Side-chain swaps in a minibinder for Ribonuclease 3

The starting design is an 84-residue helical minibinder that rests its second and third helices on the RNase III domain of Corynebacterium glutamicum Ribonuclease 3.

Target: VDHQPLLDHLGVDIQRDLLVLALTHRSFANENGMLPNNERLEFLGDAVLGLSVANKLYEQYPSSPESDVSKMRASIVSRYGLADIAREIDLGNHILLGKGELLTEGRSKDSILADTTEALFGAIFRQHG

Starting binder: MTRIERMFDRAENALTRAERNGGSVPELDAIIDQFDDVLDELDDELREHGEFGSAADAQLYFDAVELRFVARRLRREAQAAAAQ

Here is the predicted structure of the unmutated complex.
Amino acid sequence: VDHQPLLDHLGVDIQRDLLVLALTHRSFANENGMLPNNERLEFLGDAVLGLSVANKLYEQYPSSPESDVSKMRASIVSRYGLADIAREIDLGNHILLGKGELLTEGRSKDSILADTTEALFGAIFRQHG
Amino acid sequence: MTRIERMFDRAENALTRAERNGGSVPELDAIIDQFDDVLDELDDELREHGEFGSAADAQLYFDAVELRFVARRLRREAQAAAAQ
Repeated sequence: VDHQPLLDHLGVDIQRDLLVLALTHRSFANENGMLPNNERLEFLGDAVLGLSVANKLYEQYPSSPESDVSKMRASIVSRYGLADIAREIDLGNHILLGKGELLTEGRSKDSILADTTEALFGAIFRQHG
Repeated sequence: MTRIERMFDRAENALTRAERNGGSVPELDAIIDQFDDVLDELDDELREHGEFGSAADAQLYFDAVELRFVARRLRREAQAAAAQ
């Protein structure tokens, strides 16, 4: 699959091996010789997105109490919020999924889209800092 | 205590037992599924109301995400041990 359209949507370049790792769901990795999967990149990406969103909200809402900012951050980085971003960039067509996940329409599952979005931002952070 | 909080407590208790006793891959898969169920319920509440009802619900969401990562780490370790 040509990943250049995805990179164009993201507006950054990502080394191919790192990009493929970010797109590799556990189900695909397990079916293909226990390849590395994207879960560690997802972990990193969760922290990166959480920080970035919190910082942006701090700048944009200087008069809002912490409780409101916390609720806003949670809504933006929720599975729902991240899945919406994933759909805007057509992420689902790029995810490497195992056969079982494909049969249950894994390319459109909010959880998989959100987790992979986080893994992509983990990959971006690994490459660009 | 809400239904979602009870679901979270059950998942957290299961994770604590697995940490203490050395959980198997199937047990940790089940625990990860329990945290996914909690996150699904919180996502449904967010979808229905357009926002989390409280800072406590937002915190519960972040707590579930963190413990789900812990469960995934333990599963990875259990898988590595089983492969030896």

From helix 2, the binder's D36 and D40 form salt bridges with target R79, while R47 reaches target Y80 and D110. From helix 3, Y61 and F62 lie along the target stretch from R73 to R79, and R68, F69, R72 and R75 face the acidic surface around target E39, E42, D46 and D115.

All structures and binding effects here are computed from how a predicted interface scores, not measured. Each step makes a swap in the binder and compares it with the template, the best design so far.

1. Q: The binder's Q79, on helix 3, only grazes target R26 and M34. What does Q79F do? A: It scores below the template, and no reliable pose emerges. The glutamine's faint contacts do not explain why.

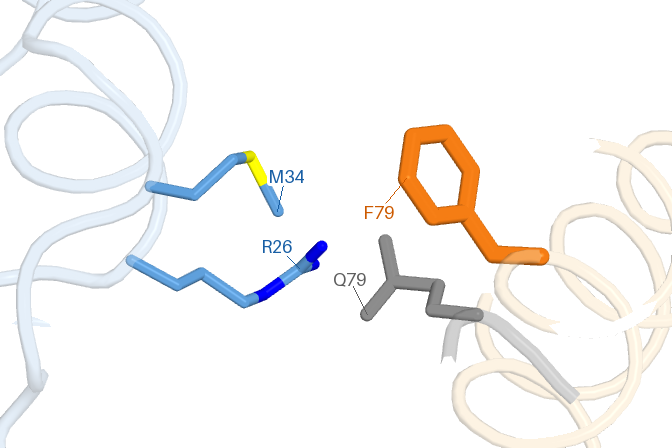
Q79F near target R26 and M34, with the old side chain gray, the new one orange and target residues blue. These views use one predicted model apiece and draw its polar contacts as dashes; only those that persist from model to model count as bonds in the text.

2. Q: On binder helix 2, D43 lightly brushes target S78, R79 and Y80. How does D43E fare? A: Predicted affinity decreases, and the binder's placement becomes uncertain. The charge is unchanged, so the extra length may be the difficulty.

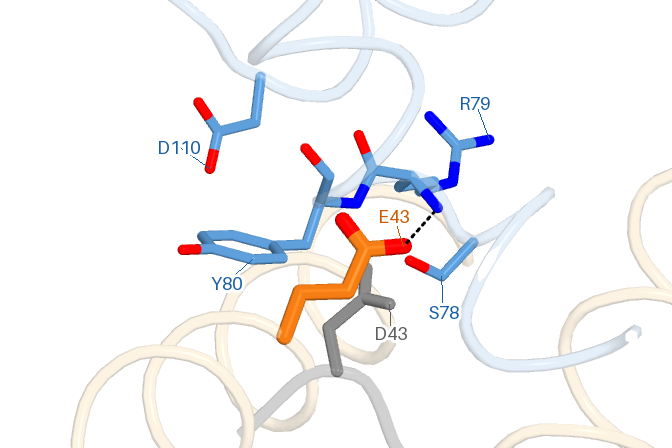
D43E beside target S78, R79, Y80 and D110.

3. Q: R47, on binder helix 2, rests on target Y80 and forms a salt bridge with D110. What follows from R47Q? A: The swap is predicted to destabilize the complex, which no longer settles into a convincing arrangement. Neutral glutamine cannot form that salt bridge, a likely cost.

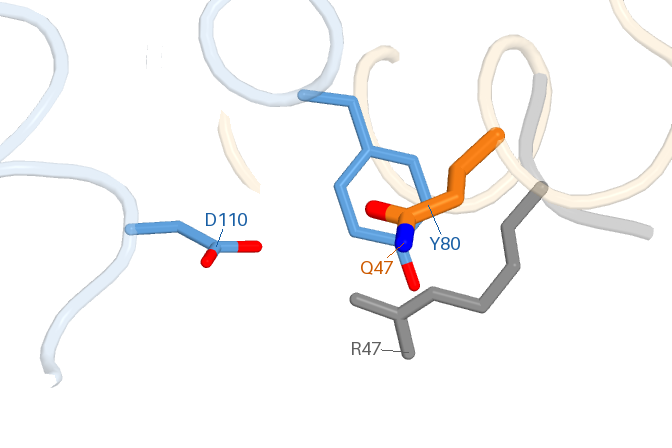
R47Q overlaid on the template's pose, with target Y80 and D110.

4. Q: On binder helix 3, R72 lies against target E39 and pairs with E39, E42 and D115. What happens with R72Y? A: This variant is predicted to bind more weakly, with no dependable pose. Tyrosine gives up the charge pairing, and its ring apparently does not compensate in this template.

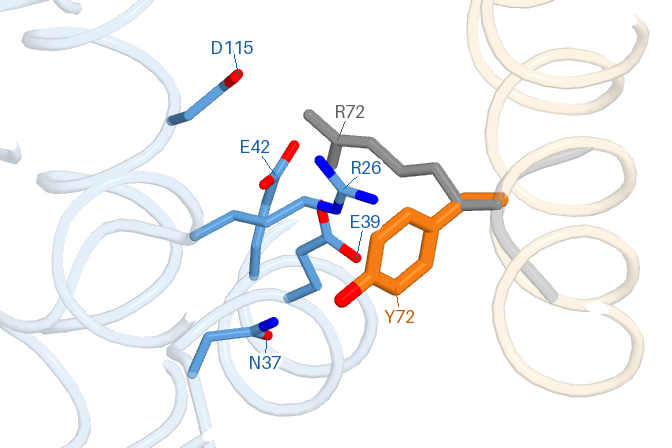
R72Y overlaid on the template's pose, near target E39, E42 and D115.

5. Q: What about R72K, with the same binder arginine facing target E39, E42 and D115? A: It scores below the template, and its docking is unresolved. Positive charge alone is evidently not enough here.

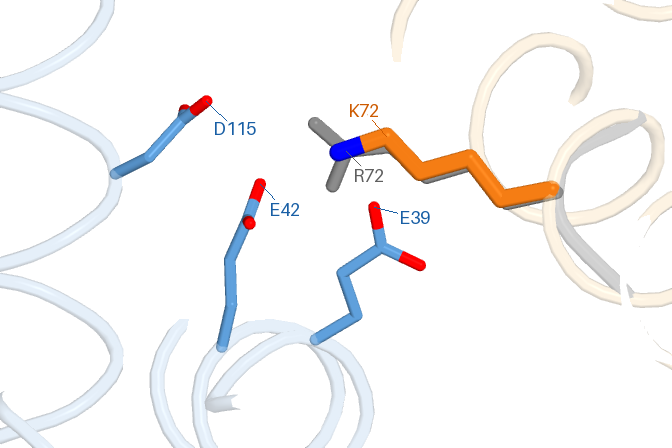
R72K overlaid on the template's pose, with target E39, E42 and D115.

6. Q: V65, on binder helix 3, hardly reaches target D46. What does V65K bring? A: Predicted affinity increases greatly, and this design becomes the template. K65 forms salt bridges with target D46 and E118, probably supplying a partner that short, nonpolar valine could not. The binder's D43 also settles against target Y80 and hydrogen-bonds to its backbone, though it now lies near the like-charged D110.

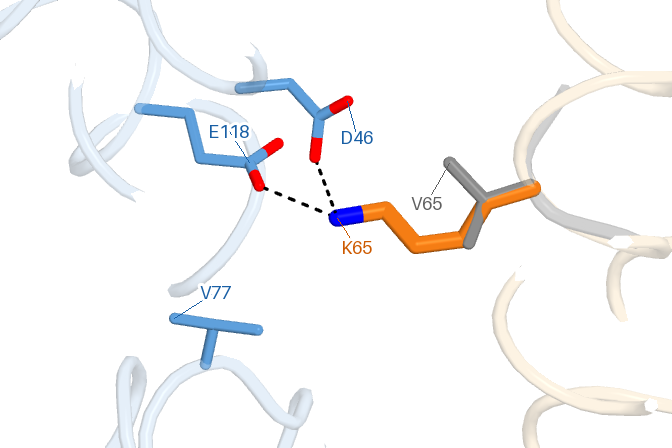
V65K with target D46, V77 and E118.

7. Q: F52, in the binder loop between helices 2 and 3, leans on target A74 and makes a backbone hydrogen bond to K71. How does F52Y compare? A: It is predicted to be deleterious. Y52 keeps those contacts, but the binder's D43 trades its hold on target Y80 for a salt bridge with R79. The larger ring may nudge the binder out of its seat.

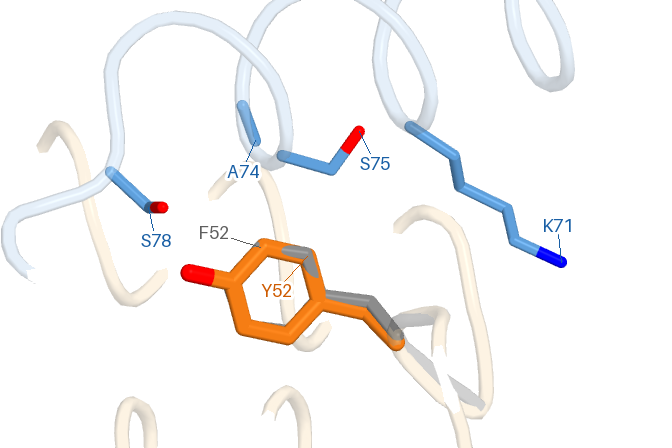
F52Y with target K71, A74, S75 and S78.

8. Q: R75, on binder helix 3, pairs with target E39 and lies against R26 despite their like charges. What is the effect of R75W? A: The variant is predicted to bind more weakly. W75 merely skims target R26, N30 and M34. Binder D29 and R76 gain salt bridges to target R26 and E39 respectively, but these seem not to replace the arginine's pairing and packing.

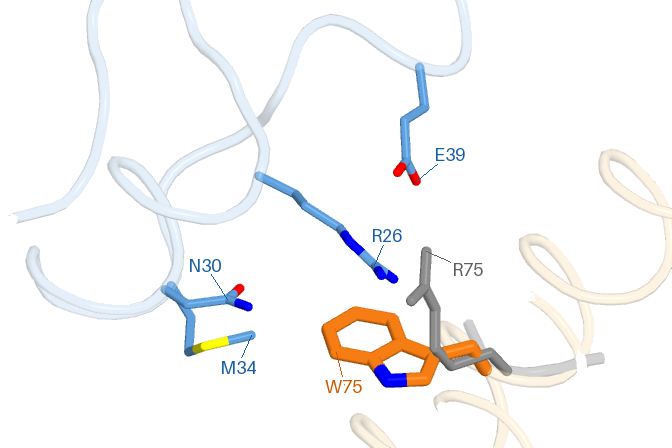
R75W with target R26, N30, M34 and E39.

9. Q: The binder's D43 now sits against target R79 and Y80, hydrogen-bonded to the Y80 backbone and close to D110. What does D43E do in this setting? A: It scores far below the template. E43 bonds to the backbone of target R79 and Y80, but its packing shifts from Y80 to S78. As in step 2, the shorter acid may fit better, though the contacts hardly account for so large a drop.

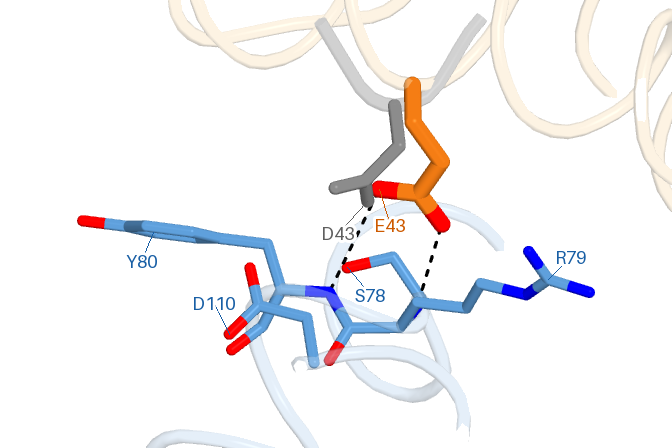
D43E among target S78, R79, Y80 and D110.

10. Q: R76, on binder helix 3, has only fleeting contact with target E39. How does R76K turn out? A: Predicted affinity decreases. K76 finds no lasting partner, and binder Q79 comes away from target M34. Arginine's longer reach may help hold this end of the helix in place.

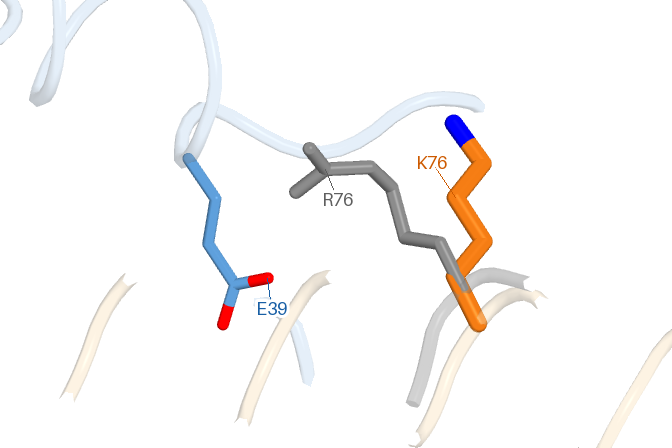
R76K near target E39.

11. Q: D36, on binder helix 2, forms a salt bridge with target R79. What comes of D36L? A: It is predicted to destabilize the complex severely. L36 touches target R79 and S111 but offers no countercharge. Binder D43 pairs with R79 instead and lets go of Y80, suggesting that the loss unsettles neighboring contacts too.

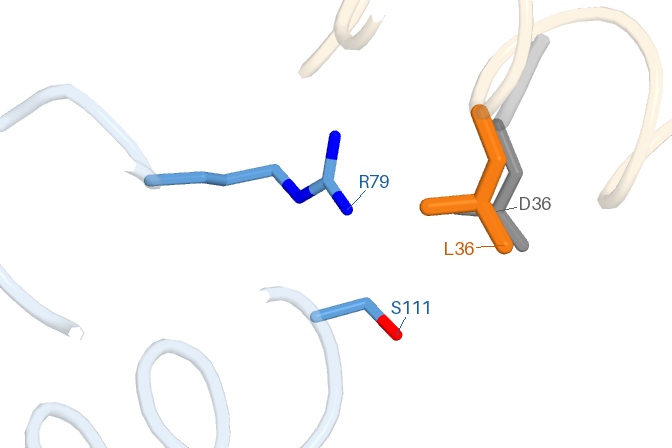
D36L with target R79 and S111.

12. Q: The binder's F52 still contacts target A74 and, through its backbone, K71. What does F52A do? A: It is predicted to be beneficial and joins V65K in the template. A52 has no persistent target contact, but binder G53 takes over the backbone bond to K71, and binder L46 moves from target S75 to A74. Together with F52Y, this suggests that a small side chain lets the loop settle more comfortably.

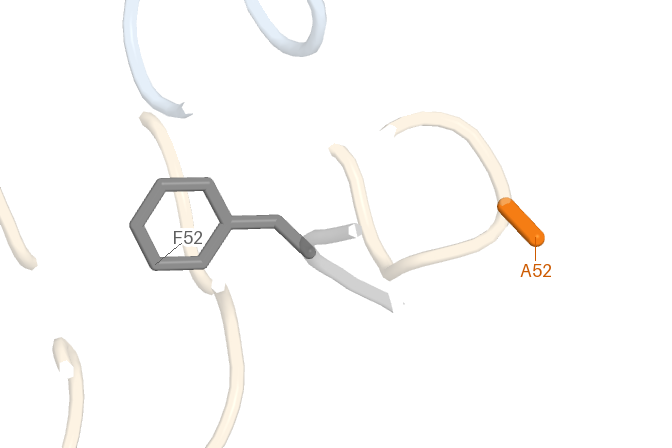
F52A, with the earlier binder overlaid on the new pose and no target residue near enough to draw.

13. Q: The binder's R72 remains paired with target E39, E42 and D115. What is the result of R72E? A: The variant is predicted to bind much more weakly. E72 still touches target E39, but puts negative charge beside E39 and E42, which likely repels them. Binder R76 gains a salt bridge to E39, while binder R47 loses its link to target D110 and R75 its packing against target R26.

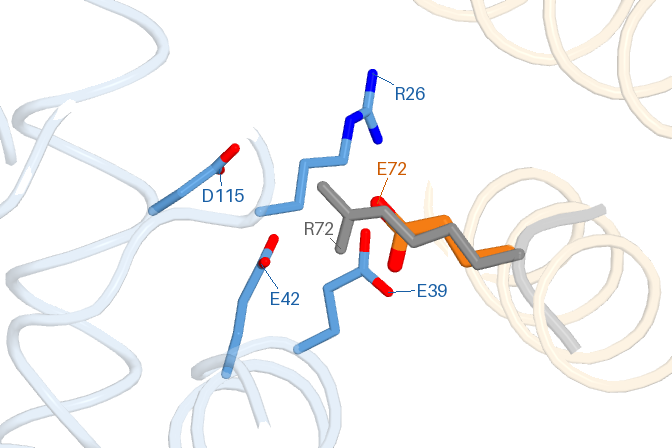
R72E with target R26, E39, E42 and D115.

14. Q: M1, at the binder's N-terminus, has no regular contact with the target. How does M1Q score? A: The swap is predicted to be neutral, and the template keeps M1. Glutamine also stays off the interface, which probably explains the indifference.

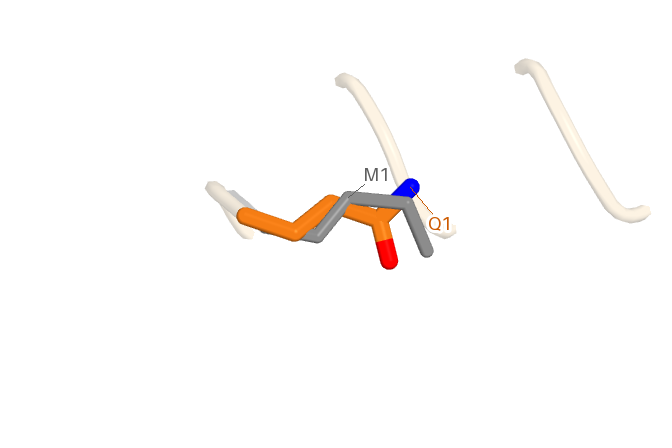
M1Q, with no target residue near enough to draw.

15. Q: R68, on binder helix 3, forms salt bridges with target E42 and D115 while lying near the positive R79. What happens with R68E? A: Predicted affinity decreases sharply, and no trustworthy pose is found. Repulsion from the target's acids presumably outweighs any attraction to R79.

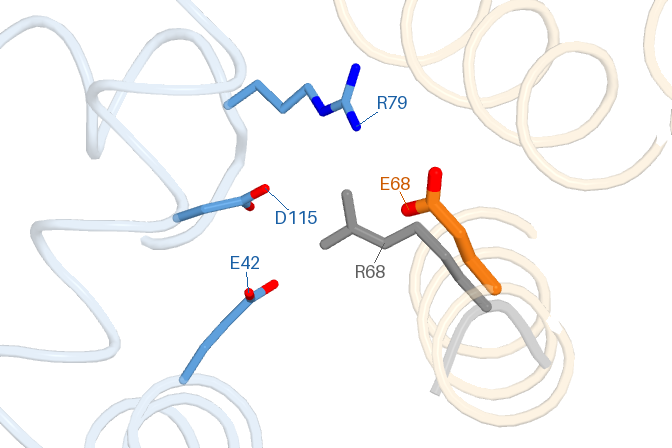
R68E with target E42, R79 and D115.

16. Q: The binder's R72 lies on target E39 and bridges to E39, E42 and D115. Where does R72F land? A: It scores above the template and is carried forward. F72 keeps the packing on E39 without the salt bridges, and binder R76 moves near the like-charged target R40. The ring may cover the nonpolar part of E39 well, but the contacts do not clearly explain the gain. Tyrosine was tried before K65 and A52 were present, so its different result could reflect either its hydroxyl or the template.

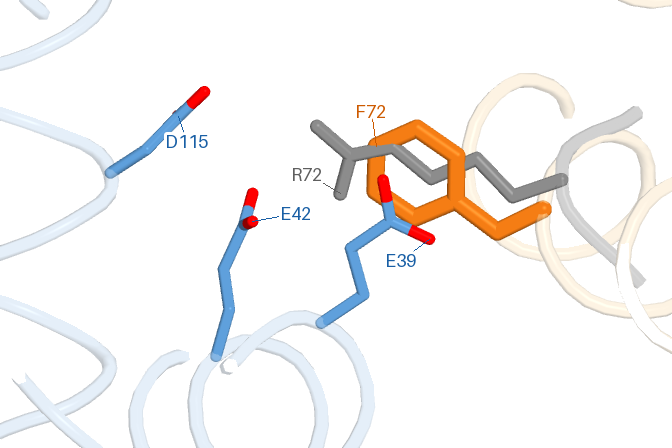
R72F with target E39, E42 and D115.

17. Q: F62, on binder helix 3, nestles against target R73, A74 and V77. What does F62L change? A: It is predicted to destabilize the complex. L62 retains only a slight touch on R73, so leucine is probably too small to cover this patch.

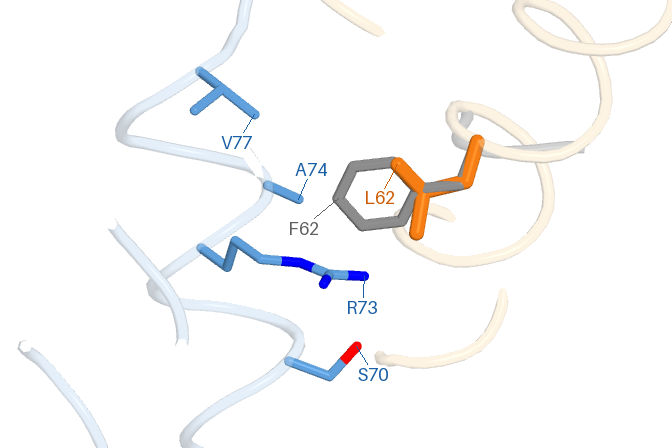
F62L with target S70, R73, A74 and V77.

The best design overall is V65K+F52A+R72F, which scores far above the start and has a confidently predicted interface.

Final binder: MTRIERMFDRAENALTRAERNGGSVPELDAIIDQFDDVLDELDDELREHGEAGSAADAQLYFDAKELRFVAFRLRREAQAAAAQ

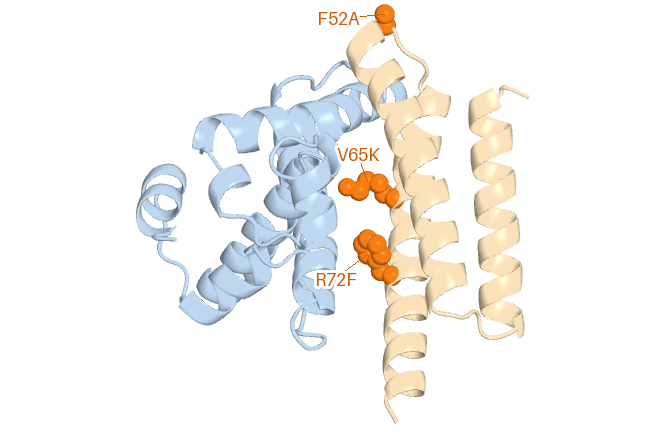
The final complex, with the target pale blue, the binder pale orange and the side chains changed from the start as orange spheres.

What does this target want from a binder? The predictions favor positive side chains on helix 3 facing its acidic surface: lysine at binder position 65 for target D46 and E118, arginine at 68 for E42 and D115, and arginine at 75 for E39. Arginine is also preferred to lysine at 76. On helix 2, they favor aspartate at 36 for target R79, the short aspartate at 43 against R79 and Y80, and arginine at 47 for Y80 and D110.

For packing, the predictions favor phenylalanine at binder position 62 over target R73, A74 and V77, and at 72 against E39, at least with K65 and A52 present. Binder Y61 and F69 also line the interface but were never varied. At loop position 52, alanine does better than either ring.

The swaps to avoid, by these predictions, put acids at binder positions 68 or 72, remove the charge at 36 or 47, lengthen 43 or shrink 62. Added bulk at the edge, as with tryptophan at 75 or phenylalanine at 79, is also disfavored.